The target is a YchJ-like middle NTF2-like domain-containing protein from Gammaproteobacteria.

Here is its sequence: MQSCECGHRKLWVNCCLPIIRGERQAITCEHLMRARFSAYVRRESSFLIRSWHPATRPPQLMIDPDIQWQHLEILSSKGGLGEQEGQVEFIATYLQDGREQTLHELSYFIRLQEAWHYFAPLPMPE

And here is our starting minibinder: MSEEKFSEEEIEELKRENRQLERVVPYLRRLLKNGELTGEFGIGDSEEWAKRMIEKYEKYRKLIERIEKEKQ

Every structure and binding outcome that follows is computed, not measured.

If you make E40Q and I43Q in this binder, predicted binding to the target stays about where it is. Both positions lie in the binder's loop. Glu40 has a salt bridge to the target's Arg36, whereas Gln40 finds no lasting partner. Position 43 trades the target's Trp52 and Leu61 for Pro58. The contacts don't explain why those losses cost so little, and the starting design remains the running best.

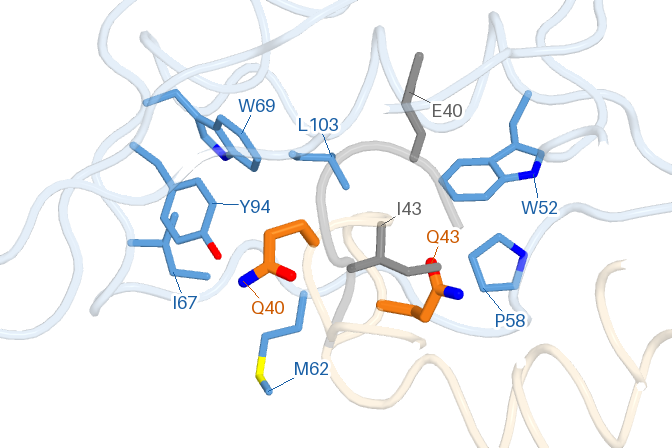
E40Q and I43Q near target Trp52, Pro58 and Met62, with the old binder laid onto the new pose; old side chains are gray, new ones orange and target residues blue. Here and below, any dashes link polar atoms that lie close in one sampled model; the text follows the consensus of the predictions, so the two can differ.

What the F41V, W49F mutant does to predicted binding is reduce it. In the loop, Phe41 lies among the target's Met33, Phe37, Tyr40, Trp69 and Phe90, of which valine reaches only Tyr40 and Trp69. In the second helix, Phe49 lacks the indole nitrogen that can donate a hydrogen bond to the target's Thr56 backbone, and it also loses target Trp52, Pro58 and Pro121. Either smaller side chain could be responsible, and we keep neither.

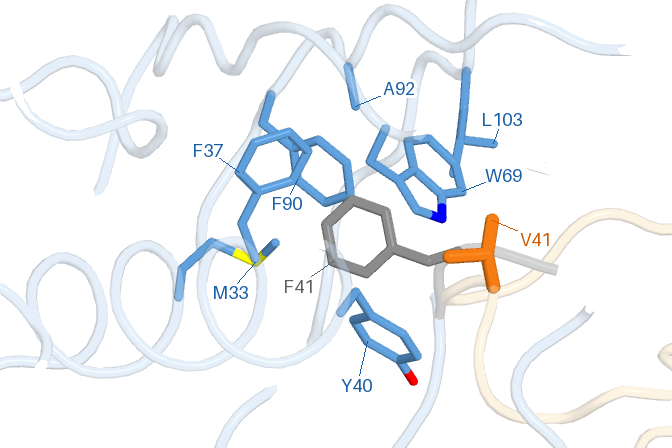
F41V among target Met33, Phe37, Tyr40, Trp69 and Phe90.

L21W with E40Q is predicted to be detrimental, relative to the running best. Trp21, in the first helix, keeps leucine's contact with target Phe119 and extends to Ala55 and Thr56. Gln40 replaces the salt bridge with hydrogen bonds to target Arg36 and Ser107. Meanwhile, binder Glu17 loses target Ala55, and binder Gly44 loses its backbone hydrogen bond to target Met62. Perhaps the bulky tryptophan shifts the fit, though we can't separate the two substitutions.

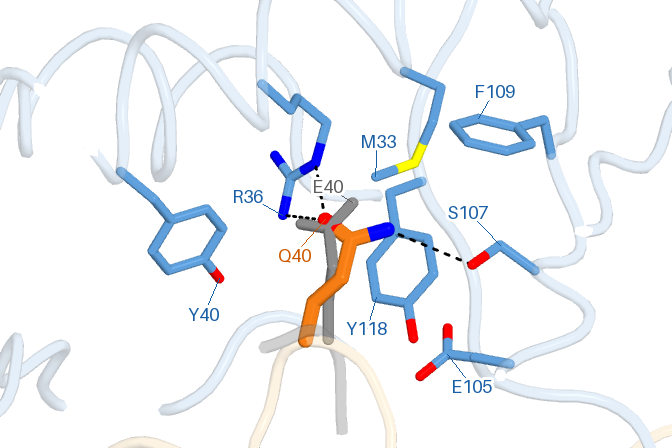
E40Q beside target Arg36, Tyr40, Ser107 and Tyr118.

Make R23K and G44P, and modelled binding stays put. Lys23, in the first helix, preserves arginine's salt bridge to target Glu85 and its contact with Tyr108, although it no longer reaches Leu122. In the loop, Pro44 rests against target Met62 where glycine made a backbone hydrogen bond. Keeping the charge and the main neighbours may be why so little changes. Neither substitution is carried forward.

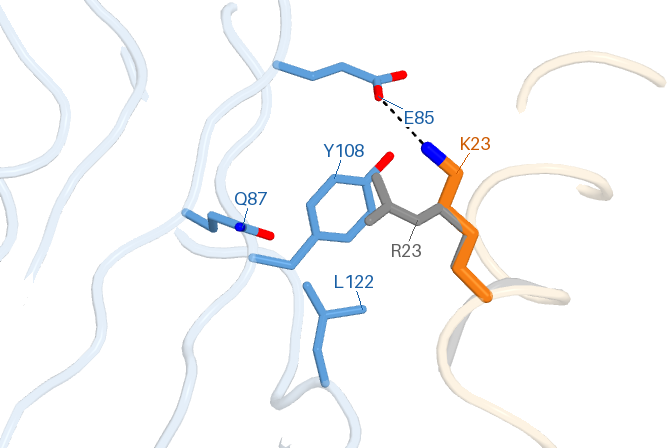
R23K with target Glu85, Gln87, Tyr108 and Leu122.

What Q20R and Y27H do to predicted binding is improve it. Both sit in the first helix. Arg20 still lies against the target's Tyr108, Ile110 and Phe119, and adds a salt bridge to Glu85, which neutral glutamine cannot form. His27 keeps tyrosine's contacts with target Pro121, Leu122 and Pro123, and adds a hydrogen bond to the Leu122 backbone. Each gains a polar interaction without giving up its neighbours, so either or both may help. This mutant becomes the running best.

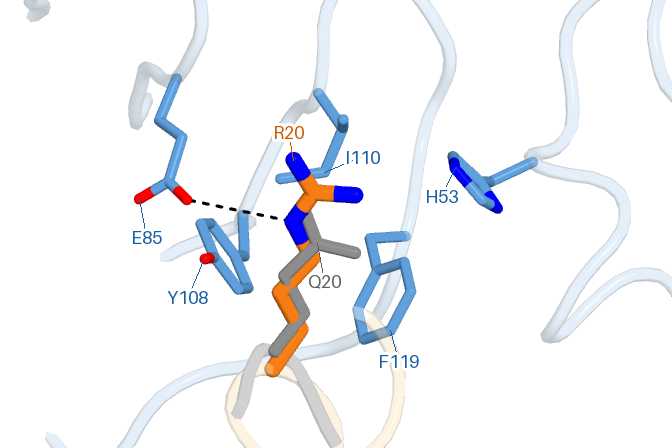
Q20R with target Glu85, Tyr108, Ile110 and Phe119.

V24T with E40Q is expected to be neutral for binding. Thr24, in the first helix, gives up valine's contact with target Phe119 but hydrogen bonds to the backbone of Pro121. Gln40 again exchanges the salt bridge for hydrogen bonds to target Arg36 and Ser107. These look like roughly even trades, and the running best stands.

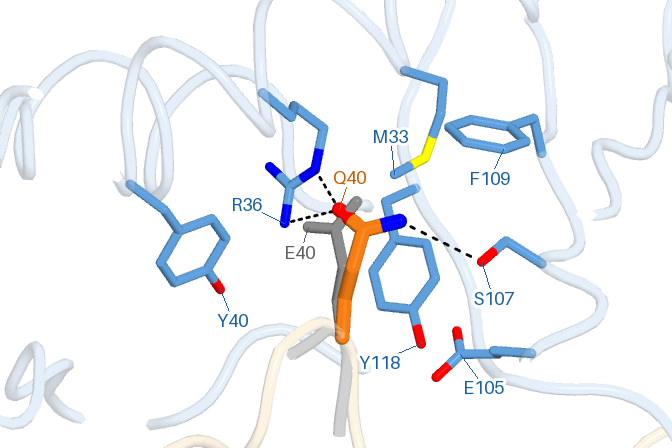
E40Q with target Met33, Arg36, Ser107 and Tyr118.

If you make R23Y and F41L, predicted binding goes down. Tyr23 still touches the target's Tyr108 and Leu122, but arginine's salt bridge to Glu85 and hydrogen bond to Tyr108 are gone. Leu41 stays in the target's aromatic cluster while losing Met33, Ala92 and Leu103. Since lysine is tolerated at position 23, the missing positive charge is a reasonable suspect, although the loop substitution may contribute.

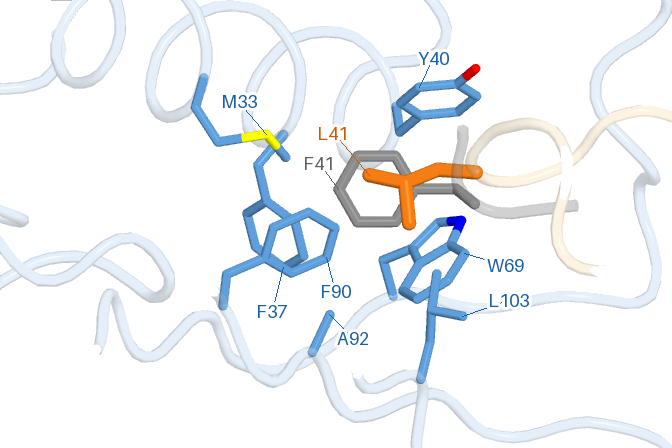
F41L among target Phe37, Tyr40, Trp69 and Phe90.

What the F41L, K56E mutant does to computed binding is reduce it sharply. Leu41 again covers less of the cluster than phenylalanine. In the second helix, Lys56 donates a hydrogen bond to the backbone of target Ala55, which a negatively charged glutamate cannot do, and Glu56 makes no stable contact. The charge reversal may explain the steeper fall, but it isn't tested alone.

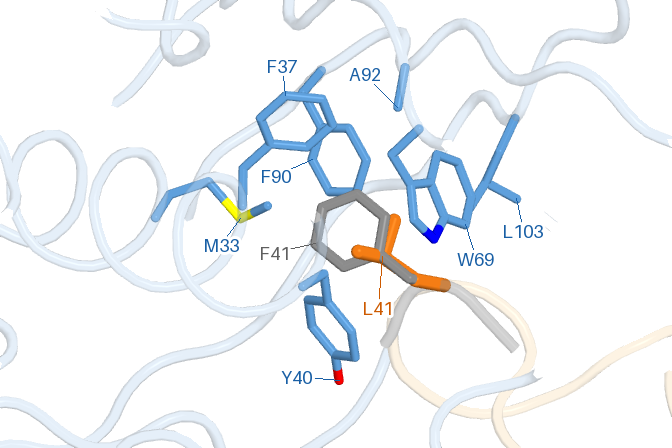
F41L with target Tyr40, Trp69, Phe90 and Leu103.

E40Y with M53Y is predicted to be strongly detrimental. The binder's new Tyr40 leaves target Arg36 for Leu103, Glu105 and Pro121, hydrogen bonding to Glu105, while binder Phe41 loses target Met33, Phe37 and Trp69. In the second helix, Tyr53 keeps methionine's contact with target Thr56, adds Ala55, and hydrogen bonds to the backbone of Thr56 and Arg57. With gains and losses mixed like this, the contacts alone don't account for so large a drop.

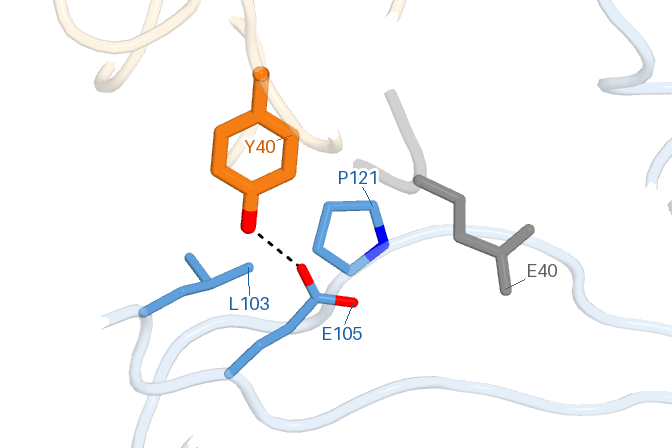
E40Y near target Leu103, Glu105 and Pro121, with the old binder laid onto the new pose.

Put L21N and E40L into the running best, and modelled binding goes down. Polar Asn21 only grazes target Phe119, whose ring is a natural partner for leucine. Leu40 touches target Pro121, but gives up the salt bridge to Arg36 and the contacts with the target's Tyr40 and Tyr118. Both positions plausibly lose more than they gain.

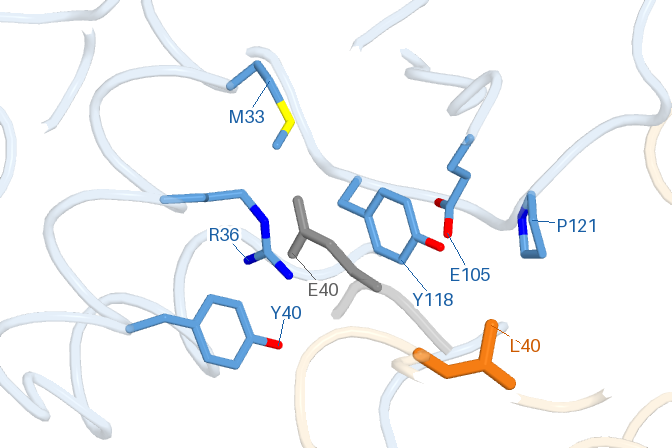
E40L with target Arg36, Tyr40, Tyr118 and Pro121.

What V24E and L31F do to predicted binding is reduce it greatly. This mutant can't be placed reliably on the target, so we have only the old contacts to reason from. Val24 sits against the target's Phe119 and Ala120, while Leu31, further along the first helix, just brushes Pro121. Since threonine is tolerated at position 24, a plausible problem is forcing a longer, charged side chain onto that nonpolar surface.

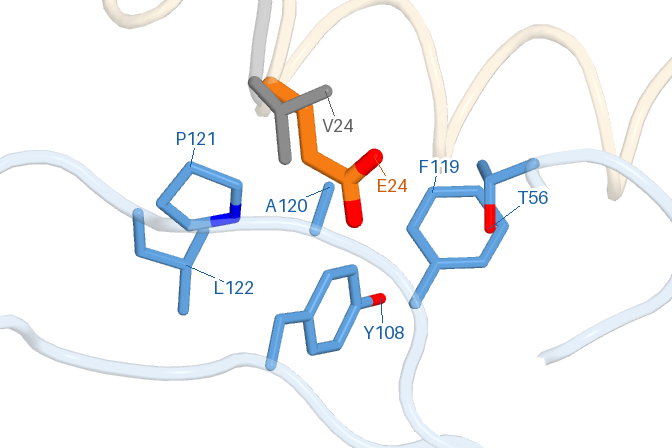
V24E near target Phe119, Ala120 and Pro121, with the mutant laid onto the earlier design's pose.

L31A with Y60F is expected to be neutral, relative to the running best. Alanine removes only a marginal contact with target Pro121, and position 60, in the second helix, has no lasting contact with either ring. Binder His27 loses its hydrogen bond to target Leu122, while binder Val24 picks up target Pro121. Both substituted positions seem peripheral, and we leave them as they were.

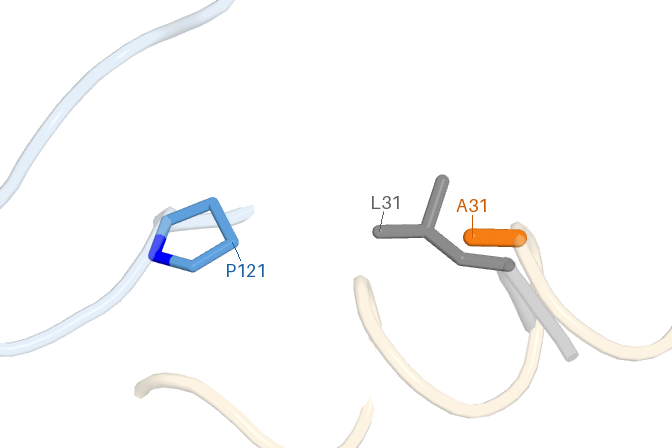
L31A beside target Pro121.

If you make L21K and H27M, predicted binding goes down a long way, and again no trustworthy bound structure emerges. Lysine brings a charge to where Leu21 meets target Phe119. Methionine removes the ring that lies along target Pro121, Leu122 and Pro123, together with its hydrogen bond. Either could unseat the first helix, but that is an inference from the old contacts.

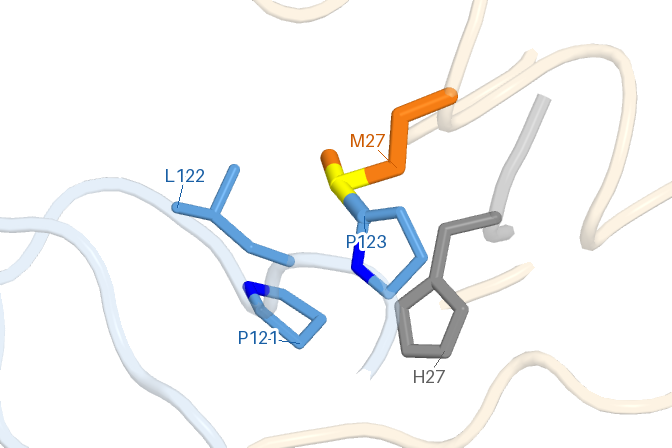
H27M with target Pro121, Leu122 and Pro123.

What the E17K, L31M mutant does to modelled binding is reduce it. Glu17, in the first helix, rests against target Ala55, and lysine doesn't hold that contact. Met31, like leucine, hardly reaches target Pro121. Binder His27 loses its hydrogen bond too, but so it does in the neutral L31A, Y60F mutant. That points tentatively to the charge reversal at position 17.

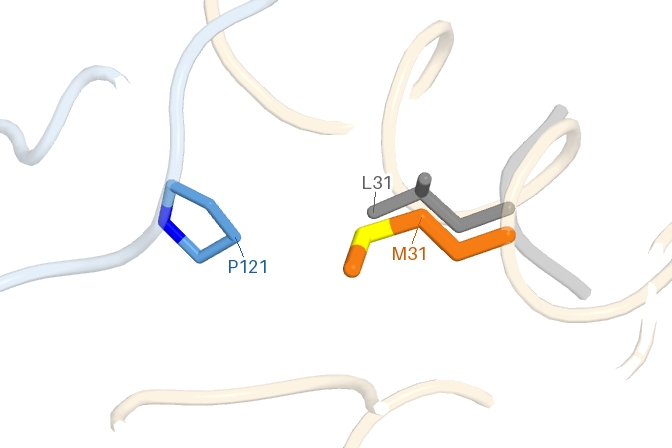
L31M beside target Pro121.

R20L with F41A is predicted to be neutral for binding. Leu20 keeps the target's Ile110 and Phe119 but loses Tyr108 and the salt bridge to Glu85. Ala41 leaves the aromatic cluster and only skims target Trp52 and Tyr118. Binder Ile43 now reaches target Trp69, so a rearranged loop may be compensating. Neither substitution is kept, but we learn that Phe41, for all its contacts, is dispensable in this setting.

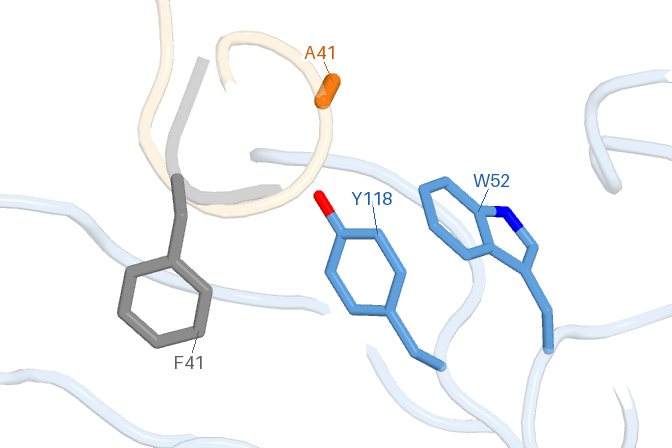
F41A near target Trp52 and Tyr118, with the old binder laid onto the new pose.

If you make E40Y and M53V, predicted binding goes up. Binder Tyr40 again trades target Arg36 for Leu103, Glu105 and Pro121, offering a ring to the nonpolar neighbours and a hydrogen bond to Glu105. Binder Phe41 shifts to lie against the target's Tyr40, Trp52 and Tyr118. Val53 simply keeps methionine's contact with target Thr56.

Now compare the E40Y, M53Y mutant, which differs only at position 53. Valine is far better than tyrosine there, perhaps because a compact side chain lets the second helix settle without strain. We still can't divide the gain between E40Y and M53V, and both go into the running best.

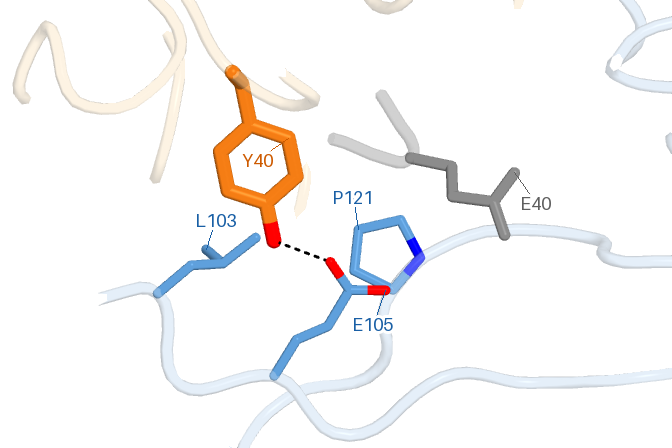
E40Y with target Leu103, Glu105 and Pro121, the old binder overlaid on the new pose.

What R23K and F41L do to computed binding is essentially nothing. Lys23 preserves the salt bridge to target Glu85, though it loses Leu122 and the hydrogen bond to Tyr108. Leu41 keeps target Trp52, loses Tyr118, and hydrogen bonds through its backbone to the target's Tyr40. Once more, either positive residue seems to serve at position 23. The running best is unchanged.

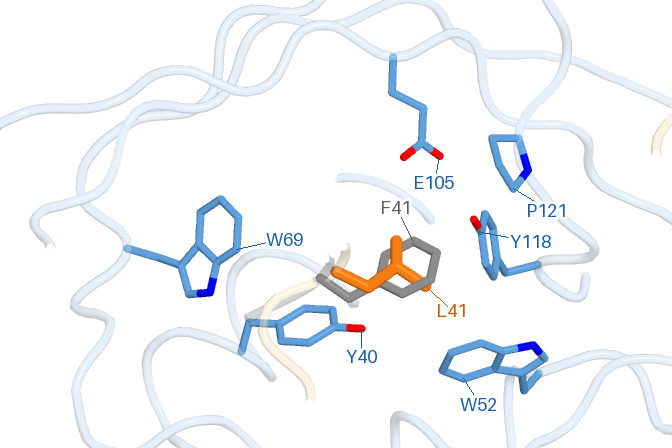
F41L with target Tyr40, Trp52 and Tyr118.

L31F with R52N is predicted to be detrimental. Phe31 finds no stable contact in place of leucine's faint one, and the shorter Asn52, in the second helix, loses arginine's contact with target Pro59. Further away, binder His27 loses its hydrogen bond to target Leu122, and binder Tyr40 loses target Leu103 and its hydrogen bond to Glu105. The disturbance seems to spread across the interface, though we can't say which substitution starts it.

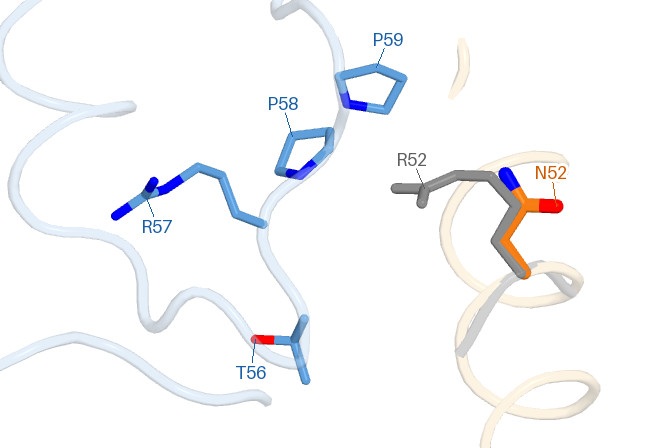
R52N with target Thr56, Arg57, Pro58 and Pro59.

So the best design overall carries Q20R, Y27H, E40Y and M53V. It is predicted to bind far better than the starting design, with a confidently modelled interface.

Here is its sequence: MSEEKFSEEEIEELKRENRRLERVVPHLRRLLKNGELTGYFGIGDSEEWAKRVIEKYEKYRKLIERIEKEKQ

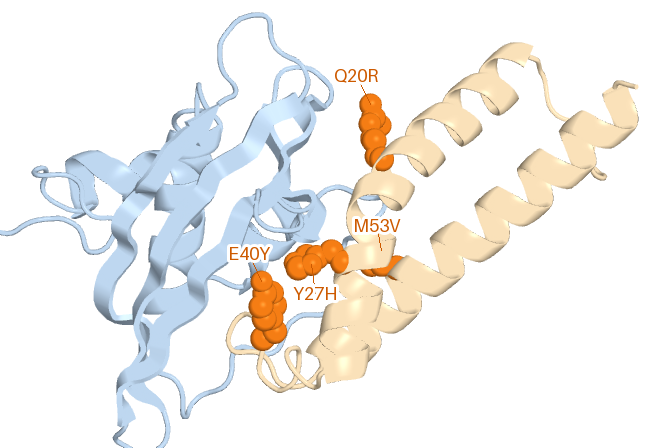
The whole final complex, with the target pale blue, the binder pale orange and the side chains that differ from the start as orange spheres.

What, then, does this target want from a binder? Along the first helix, the predictions favor modest, uncharged side chains, Leu21 and Val24, against the target's Phe119 and Ala120. They favor a positive charge at position 23 facing target Glu85, and the pairing of Arg20 with His27, which lies along target Pro121 to Pro123. In the final model Arg20 touches target Ile110 and Phe119 without its salt bridge, so that bridge may be optional.

In the loop, they favor a tyrosine at position 40 reaching target Glu105, when paired with compact Val53 against target Thr56, while position 41 can accept smaller residues in some settings. In the second helix, they favor keeping Trp49, Arg52 and Lys56 along the target's loop from Trp52 to Pro59. Avoid charge at positions 21 and 24, charge reversals at 17 and 56, and tyrosine at 53. Only the last of those warnings rests on a comparison that isolates one position; the others are inferred from paired substitutions.